# Mutating a minibinder against a Ferrimonas sediminum DUF2750 protein

The target is a DUF2750 domain-containing protein from Ferrimonas sediminum, possibly a single domain of it.

Target sequence: MLKTAYKFVRFGYGDGLLLYSAGNSPLEMYTMSLTQEQIDNFYRQTSKERFAQFLEQVAEHKTLWTLANEQGCVLVDTGEEQCLLLWPHQDLAESWATEEYAGCQPMGIPLDDFLDKWVPGLANDGYDVALVPTRAGEGEVMSAKELAVELQGE

Starting binder sequence: SPSPEEREALRERYQAIRQINYGSDAEDLIRLINGLLIKIAKGKATEEDLEVLKKYIEALIEVLSQ

Folding the sequences together gives this model.
């Protein structure tokens, strides 16, 4: 009999039991693949609609996705600043990694690490973030600190 | 939003990969590996993904051996 062993990582007042908990179950992660049609539909939305969904999905799943390889992360120049690219789902990031970016893979960043380490690092290095950009270069662009406010206010 | 010309220019810019590691080298490699393991669990990993996974595991072992 399998219950989600990860529900009880912490002994807390509301939980009542000391068991394993990690939030989302491995089975939920396994079943959350996007079809190509879902990916295409997502990118047909406006940059503002995609950003709204980015905030919702990150708040729910507690992970941001970027593109990287062993040498580092992909940055794209927007004419003003270089931007780290961010997606709310692994399959959306993967879909962007074509042509010159085909050698890169999605890298998941836990939300807590993003807020604690990446936001200060990006700000110190002078990099912005681009949220769910299309391959045509459409996406909401903002500072990492502005994104942090949006993520914490939701 | 960017004009059509701006969109094309952004798309045509070649990849600028920078060594930006705000986690440790081991943490970043673990996160890359985890992404590939998720693909395996979903049954979507290619042979190329398995070769990349091997490369990242070897890099992680190297980092942890220092």
């Amino acid at each position: 009999m399998l219950k989600t062993a990860y529900k009880f990582v912490r002994f807390g007042y509301g939980d009542g039991l000391l068991l394993y908990s990690a939030g989302n179950s491995p089975l939920e992660m396994y079943t959350m693949s996007l079809t190509q049609e879902q990916i295409d539909n997502f990118y047909r939305q406006t940059s503002k609609e995609r950003f709204a969904q980015f905030l919702e999905q990150v708040a729910e799943h507690k992970t941001l996705w970027t593109l990287a390889n062993e040498q580092g992360c992909v940055l794209v120049d927007t004419g003003e600043e270089q931007c780290l690219l961010l997606w709310p789902h692994q399959d959306l990031a993967e879909s962007w990694a074509t042509e010159e970016y085909a050698g890169c893979q999605p890298m998941g960043i836990p939300l807590d690490d993003f807020l604690d380490k990446w936001v200060p690092g990006l700000a110190n290095d002078g990099y912005d973030v681009a949220l769910v950009p299309t391959r045509a270069g459409e996406g909401e662009v903002m500072s990492a600190k502005e994104l942090a406010v949006e993520l914490q206010g939701e | 939003s960017p004009s059509p010309e701006e969109r094309e220019a952004l798309r045509e810019r070649y990849q600028a990969i920078r060594q930006i590691n705000y986690g440790s080298d081991a943490e970043d490699l673990i996160r890359l590996i985890n992404g590939l393991l998720i693909k395996i669990a979903k049954g979507k990993a290619t042979e190329e993904d398995l070769e990349v996974l091997k490369k990242y595991i070897e890099a992680l072992i190297e980092v942890l051996s220092q």

The 66-residue minibinder has three helices and a strand. The strand pairs with the target's strand at C73 and L75, and the following loop lies beside target W118 and L122. The second helix crosses target M107 and Q90, while the third meets target E70 and Q105.

All structures and changes in binding here come from computation, not measurement. Each candidate is compared with the parent sequence, meaning the best design so far.

## 1. Q19K

Binder Q19, in the strand, grazes target Q71 and G72. True or false: Q19K is expected to cost the binder some binding?

Prediction: False; it gains binding, and Q19K enters the parent sequence. Lysine keeps those light contacts and also brushes target E70, whose negative charge may attract it.

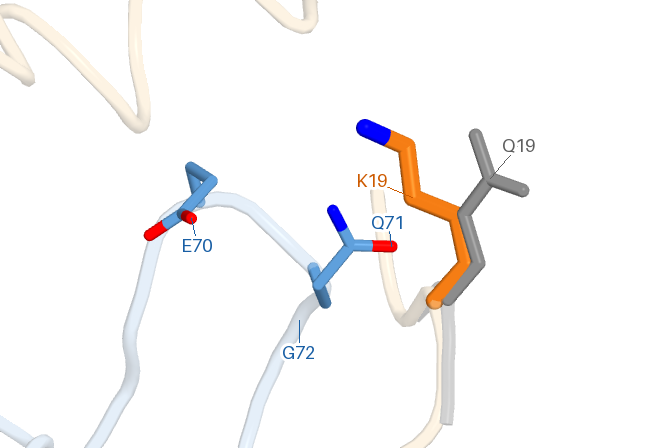
Q19K near target E70, Q71 and G72, with the old side chain gray, the new one orange and target residues blue. These views use one predicted model apiece and draw its polar contacts as dashes; some don't hold up in repeat predictions, and the text doesn't count them.

## 2. G23Y

Binder G23, in the loop after the strand, has no lasting target contact. How does G23Y fare against the parent sequence?

Prediction: It fares far worse, with no reliable bound arrangement. The loop may need glycine's backbone freedom, or may lack room for a ring.

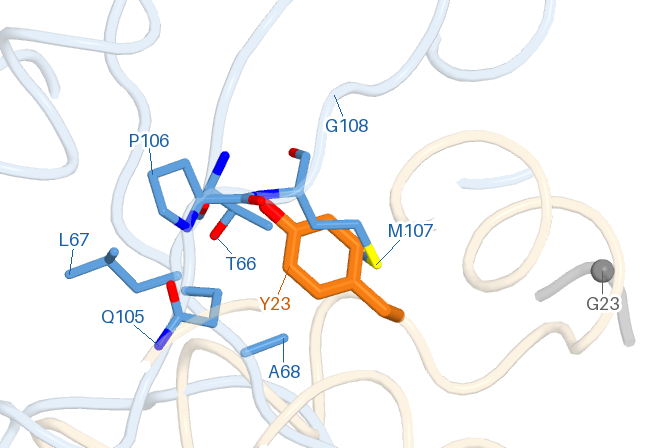
G23Y laid onto the parent's pose, near target A68, P106 and M107.

## 3. G35S

Binder G35, in the second helix, hydrogen-bonds through its backbone to target Q90. What is the expected binding outcome of G35S?

Prediction: Binding is likely to be greatly impaired. Serine keeps that bond and adds one to the backbone of target P106, so the contacts do not explain the loss. Perhaps the helix sits too close to accommodate a side chain.

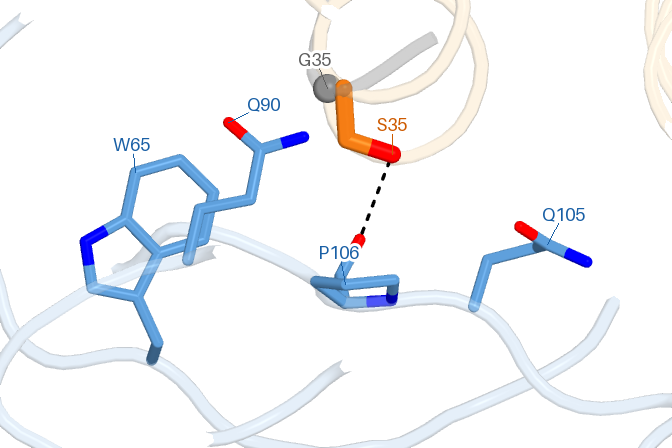
G35S among target W65, Q90, Q105 and P106.

## 4. E27K

Binder E27, in the second helix, forms a salt bridge with target K117. Does E27K gain or lose predicted affinity?

Prediction: It loses a great deal, and its placement becomes uncertain. Reversing the charge probably turns attraction to target K117 into repulsion.

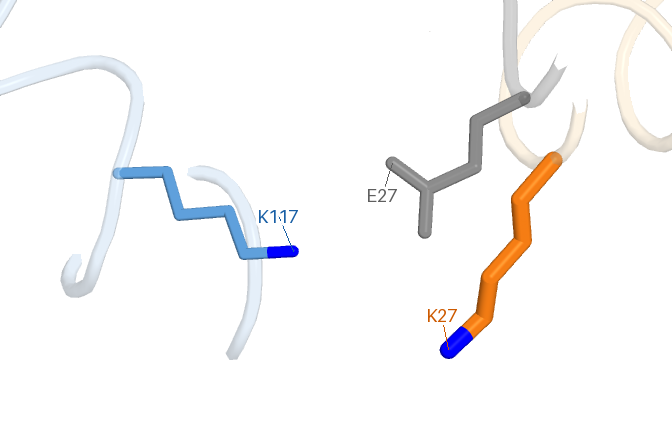
E27K laid onto the parent's pose, beside target K117.

## 5. R11A

Binder R11, in the first helix, only skims target R135. True or false: R11A would weaken modelled binding?

Prediction: False; binding stays about the same, and the parent sequence keeps R11. Alanine makes no consistent contact, which suggests that the arginine contributes little.

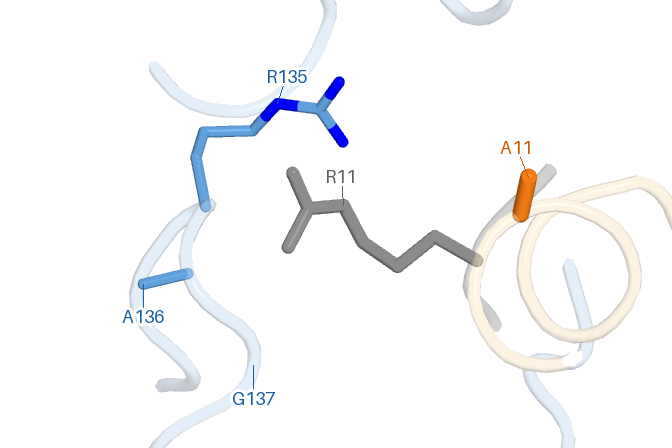
R11A near target R135, A136 and G137.

## 6. I17T

Binder I17, in the strand, rests against target Q71, G72 and V74. How does the I17T candidate compare?

Prediction: It fares worse. Threonine holds none of those contacts steadily. It branches like isoleucine but is smaller and more polar, so it probably covers this patch less well.

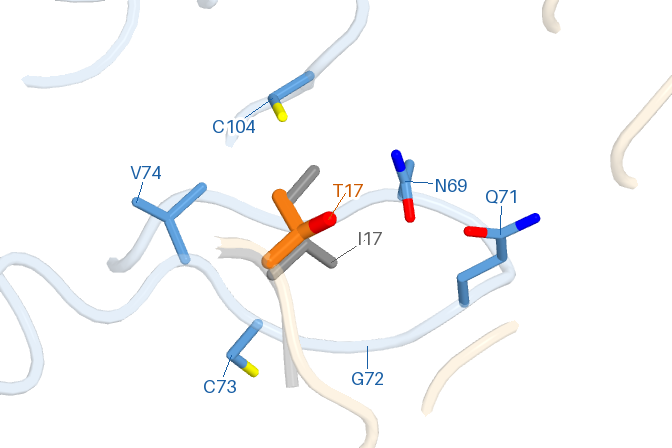
I17T beside target Q71, G72 and V74.

## 7. Y22S

Binder Y22, in the loop, packs against target K117, W118, G121, L122 and D125. It also hydrogen-bonds to D125 and the G121 backbone. What outcome is expected for Y22S?

Prediction: Binding is likely to be severely impaired, and no dependable pose emerges. Serine retains a hydroxyl but presumably can neither fill the ring's space nor reach the same partners.

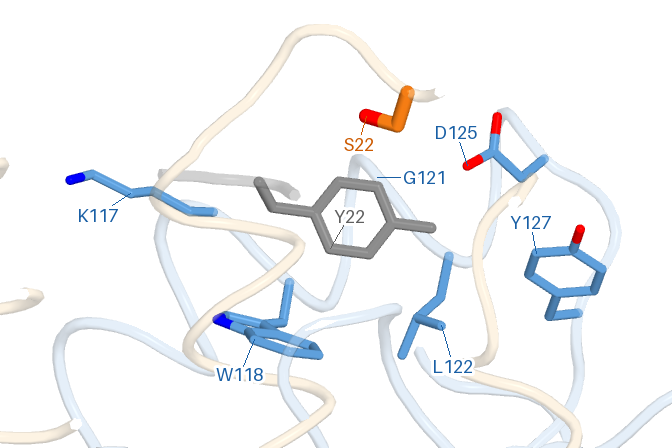
Y22S laid onto the parent's pose, among target W118, G121, L122 and D125.

## 8. K39R

Binder K39, in the second helix, lies against target E94 and forms a salt bridge with it. Does K39R raise or lower computed affinity?

Prediction: It lowers affinity. The salt bridge survives but the packing does not, suggesting that lysine's slimmer shape fits better than arginine's broad tip.

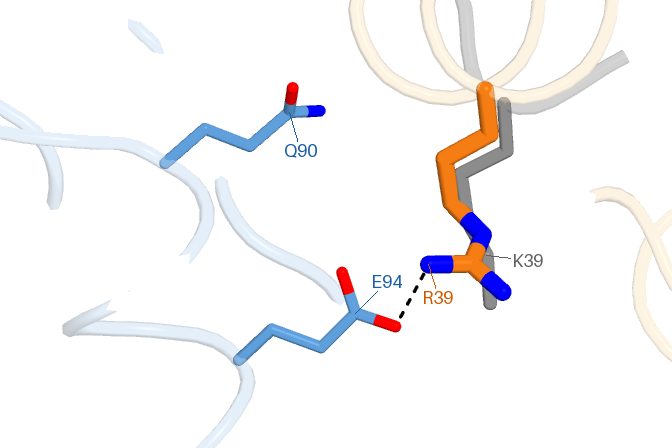
K39R near target Q90 and E94.

## 9. L32Y

Binder L32, in the second helix, nestles against target A68, N69, Q105 and M107. True or false: L32Y is predicted to sacrifice binding?

Prediction: True; much binding is lost, and the candidate cannot be placed with confidence. Tyrosine's long, rigid ring and polar tip are probably too much for a space that suits leucine.

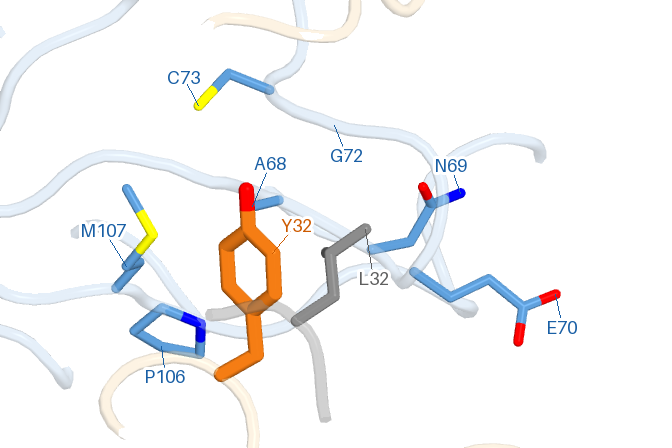
L32Y among target A68, N69, P106 and M107.

## 10. I20R

Binder I20, in the strand, sits against target C73, L75 and Y127. How does I20R fare relative to the parent sequence?

Prediction: It fares much worse, leaving the bound arrangement in doubt. These partners form a largely hydrophobic patch, where burying arginine's charge would probably be costly.

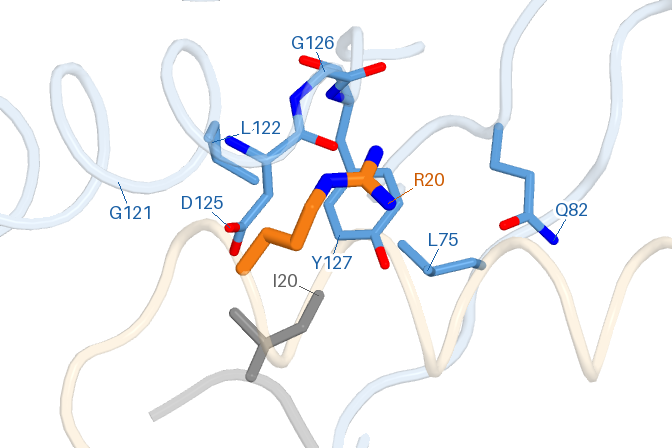
I20R laid onto the parent's pose, near target L75, L122 and Y127.

## 11. K44R

Binder K44, in the loop after the second helix, lightly contacts target S33 and L34. What binding outcome should be expected from K44R?

Prediction: Binding is likely improved, and K44R joins Q19K in the parent sequence. Arginine hydrogen-bonds to target S33 and forms a salt bridge with target D91. Its reach and spread of hydrogen-bond donors may let it engage partners that lysine misses.

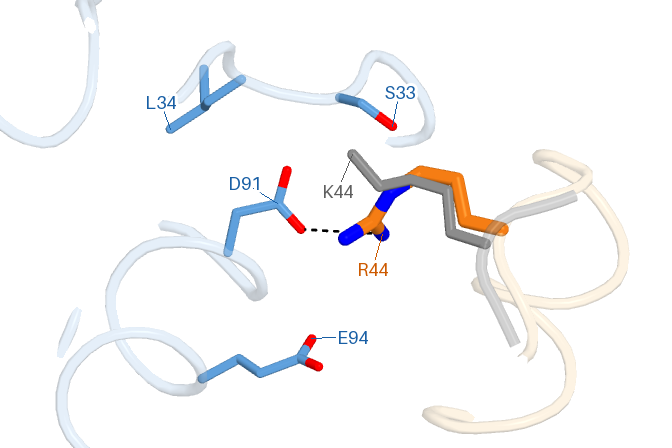
K44R near target S33, L34 and D91.

## 12. G23Y

Binder G23 still makes no regular target contact. With K44R now present, does G23Y gain or lose modelled affinity?

Prediction: It again loses heavily and finds no trustworthy pose. A gain elsewhere does not rescue the mutation, consistent with a local need for glycine in this loop.

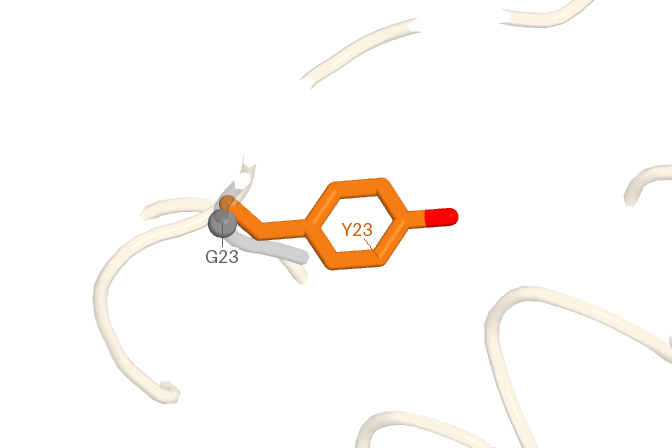
G23Y, with no target residue close enough to be drawn.

## 13. A41P

Binder A41, late in the second helix, just brushes target L27. True or false: A41P would reduce predicted binding?

Prediction: True; binding is lost. Proline has no stable target contact, although binder R44 now packs against target S33. Lacking a backbone NH, proline may distort the end of the helix.

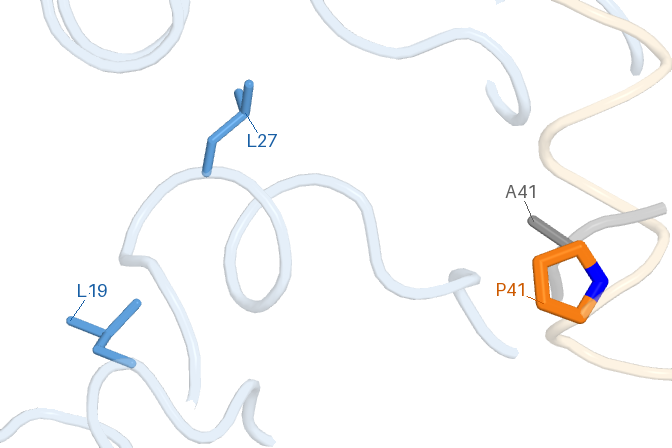
A41P near target L19 and L27.

## 14. I17K

Binder I17 still lies against target Q71, G72 and V74. Briefly, how does the I17K candidate fare?

Prediction: It fares worse. The binder shifts, and lysine only grazes target Q71. Since threonine also loses this packing, the position seems to prefer a substantial nonpolar side chain.

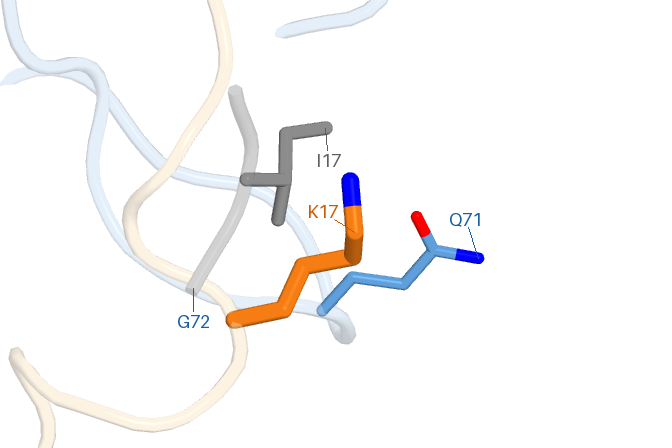
I17K near target Q71 and G72, with the old binder laid onto the new pose.

## 15. D28L

Binder D28, in the second helix, packs against target M107. What is the expected effect of D28L on binding?

Prediction: Binding is likely to be greatly improved, and D28L enters the parent sequence. Leucine contacts target E70 and G72 as well as M107. It probably suits methionine better and removes a negative charge near E70.

The binder's strand also rearranges. Its R18 gains a backbone hydrogen bond with target L75 and a hydrogen bond to target Y127, and its K19 packs against target N69. Binder I17 leaves target Q71, G72 and V74. Some of the benefit may come from this rearrangement.

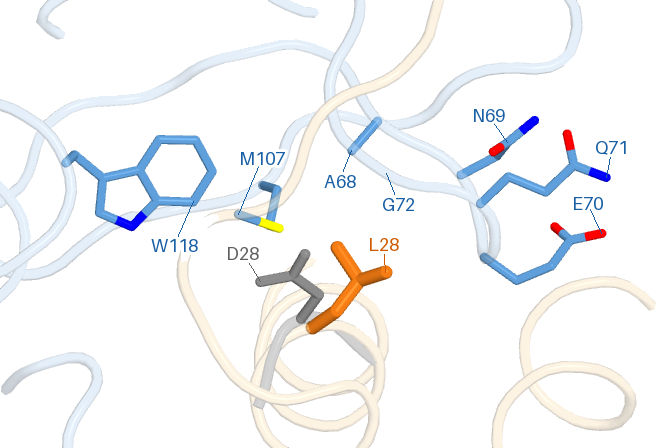
D28L among target E70, G72 and M107.

## 16. A16S

Binder A16, in the strand, makes glancing contact with target V74, L75, V76 and Y101. Does A16S gain or lose expected affinity?

Prediction: It loses substantially, so the parent sequence stands. Serine forms a backbone hydrogen bond with target L75 and packs against target Y101, while binder Y22 gains contact with target K117. However, binder R18 switches its backbone partner from target L75 to C73 and loses target Y127, and binder K19 loses its packing on target N69. The strand appears to slip back to its starting alignment, perhaps undoing part of what D28L brings.

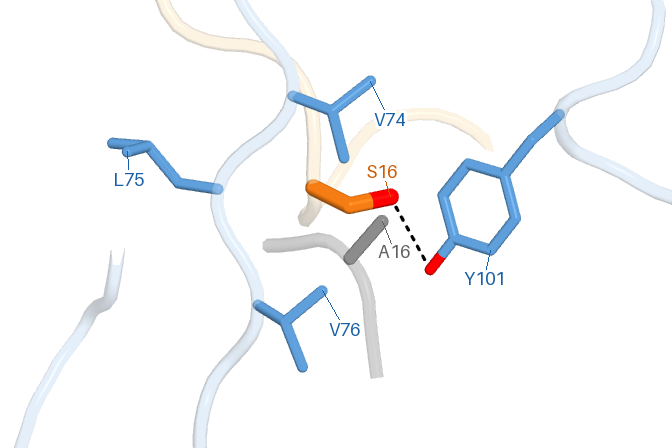
A16S beside target V74, L75, V76 and Y101.

## What the target wants from a binder

The best design carries Q19K, D28L and K44R. It is predicted to bind far better than the start, with a confidently modelled interface.

Final binder sequence: SPSPEEREALRERYQAIRKINYGSDAELLIRLINGLLIKIAKGRATEEDLEVLKKYIEALIEVLSQ

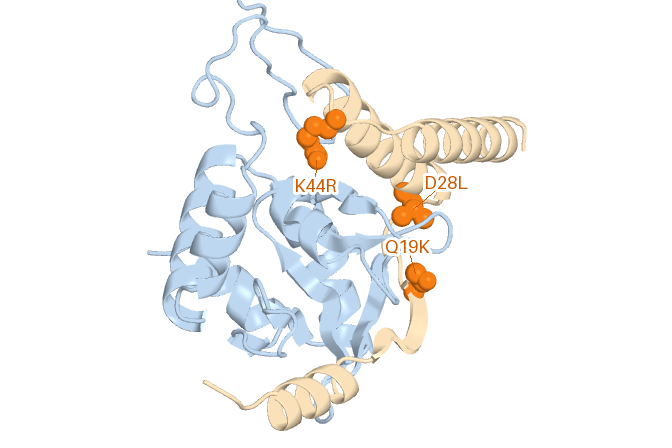
The final complex, with the target pale blue, the binder pale orange and the side chains that differ from the start as orange spheres.

The predictions favor a binder strand paired along target C73 to D77, with nonpolar side chains at binder positions 17 and 20. In the final design, binder I17 rests on target L75, V76, D77 and Q82, and binder I20 on target C73, L75 and Y127. Binder Y22 supplies an aromatic ring against target W118 and L122 and a hydrogen bond to target D125. Leucines at binder positions 28 and 32 cover the area around target M107.

Around this packing, the predictions favor complementary charges: binder E27 for target K117, binder K39 for target E94 and binder R44 for target D91. Lysine is also preferred to glutamine at binder position 19. Arginine and lysine are not interchangeable, since the same swap helps at 44 and hurts at 39.

On the binder, the predictions favor keeping glycine at 23 and 35 and alanine at 16 and 41. They argue against polar or charged replacements at 17 and 20, a small residue at 22, a positive charge at 27 and tyrosine at 32. An added hydrogen bond is no guarantee of better predicted binding, as G35S and A16S show.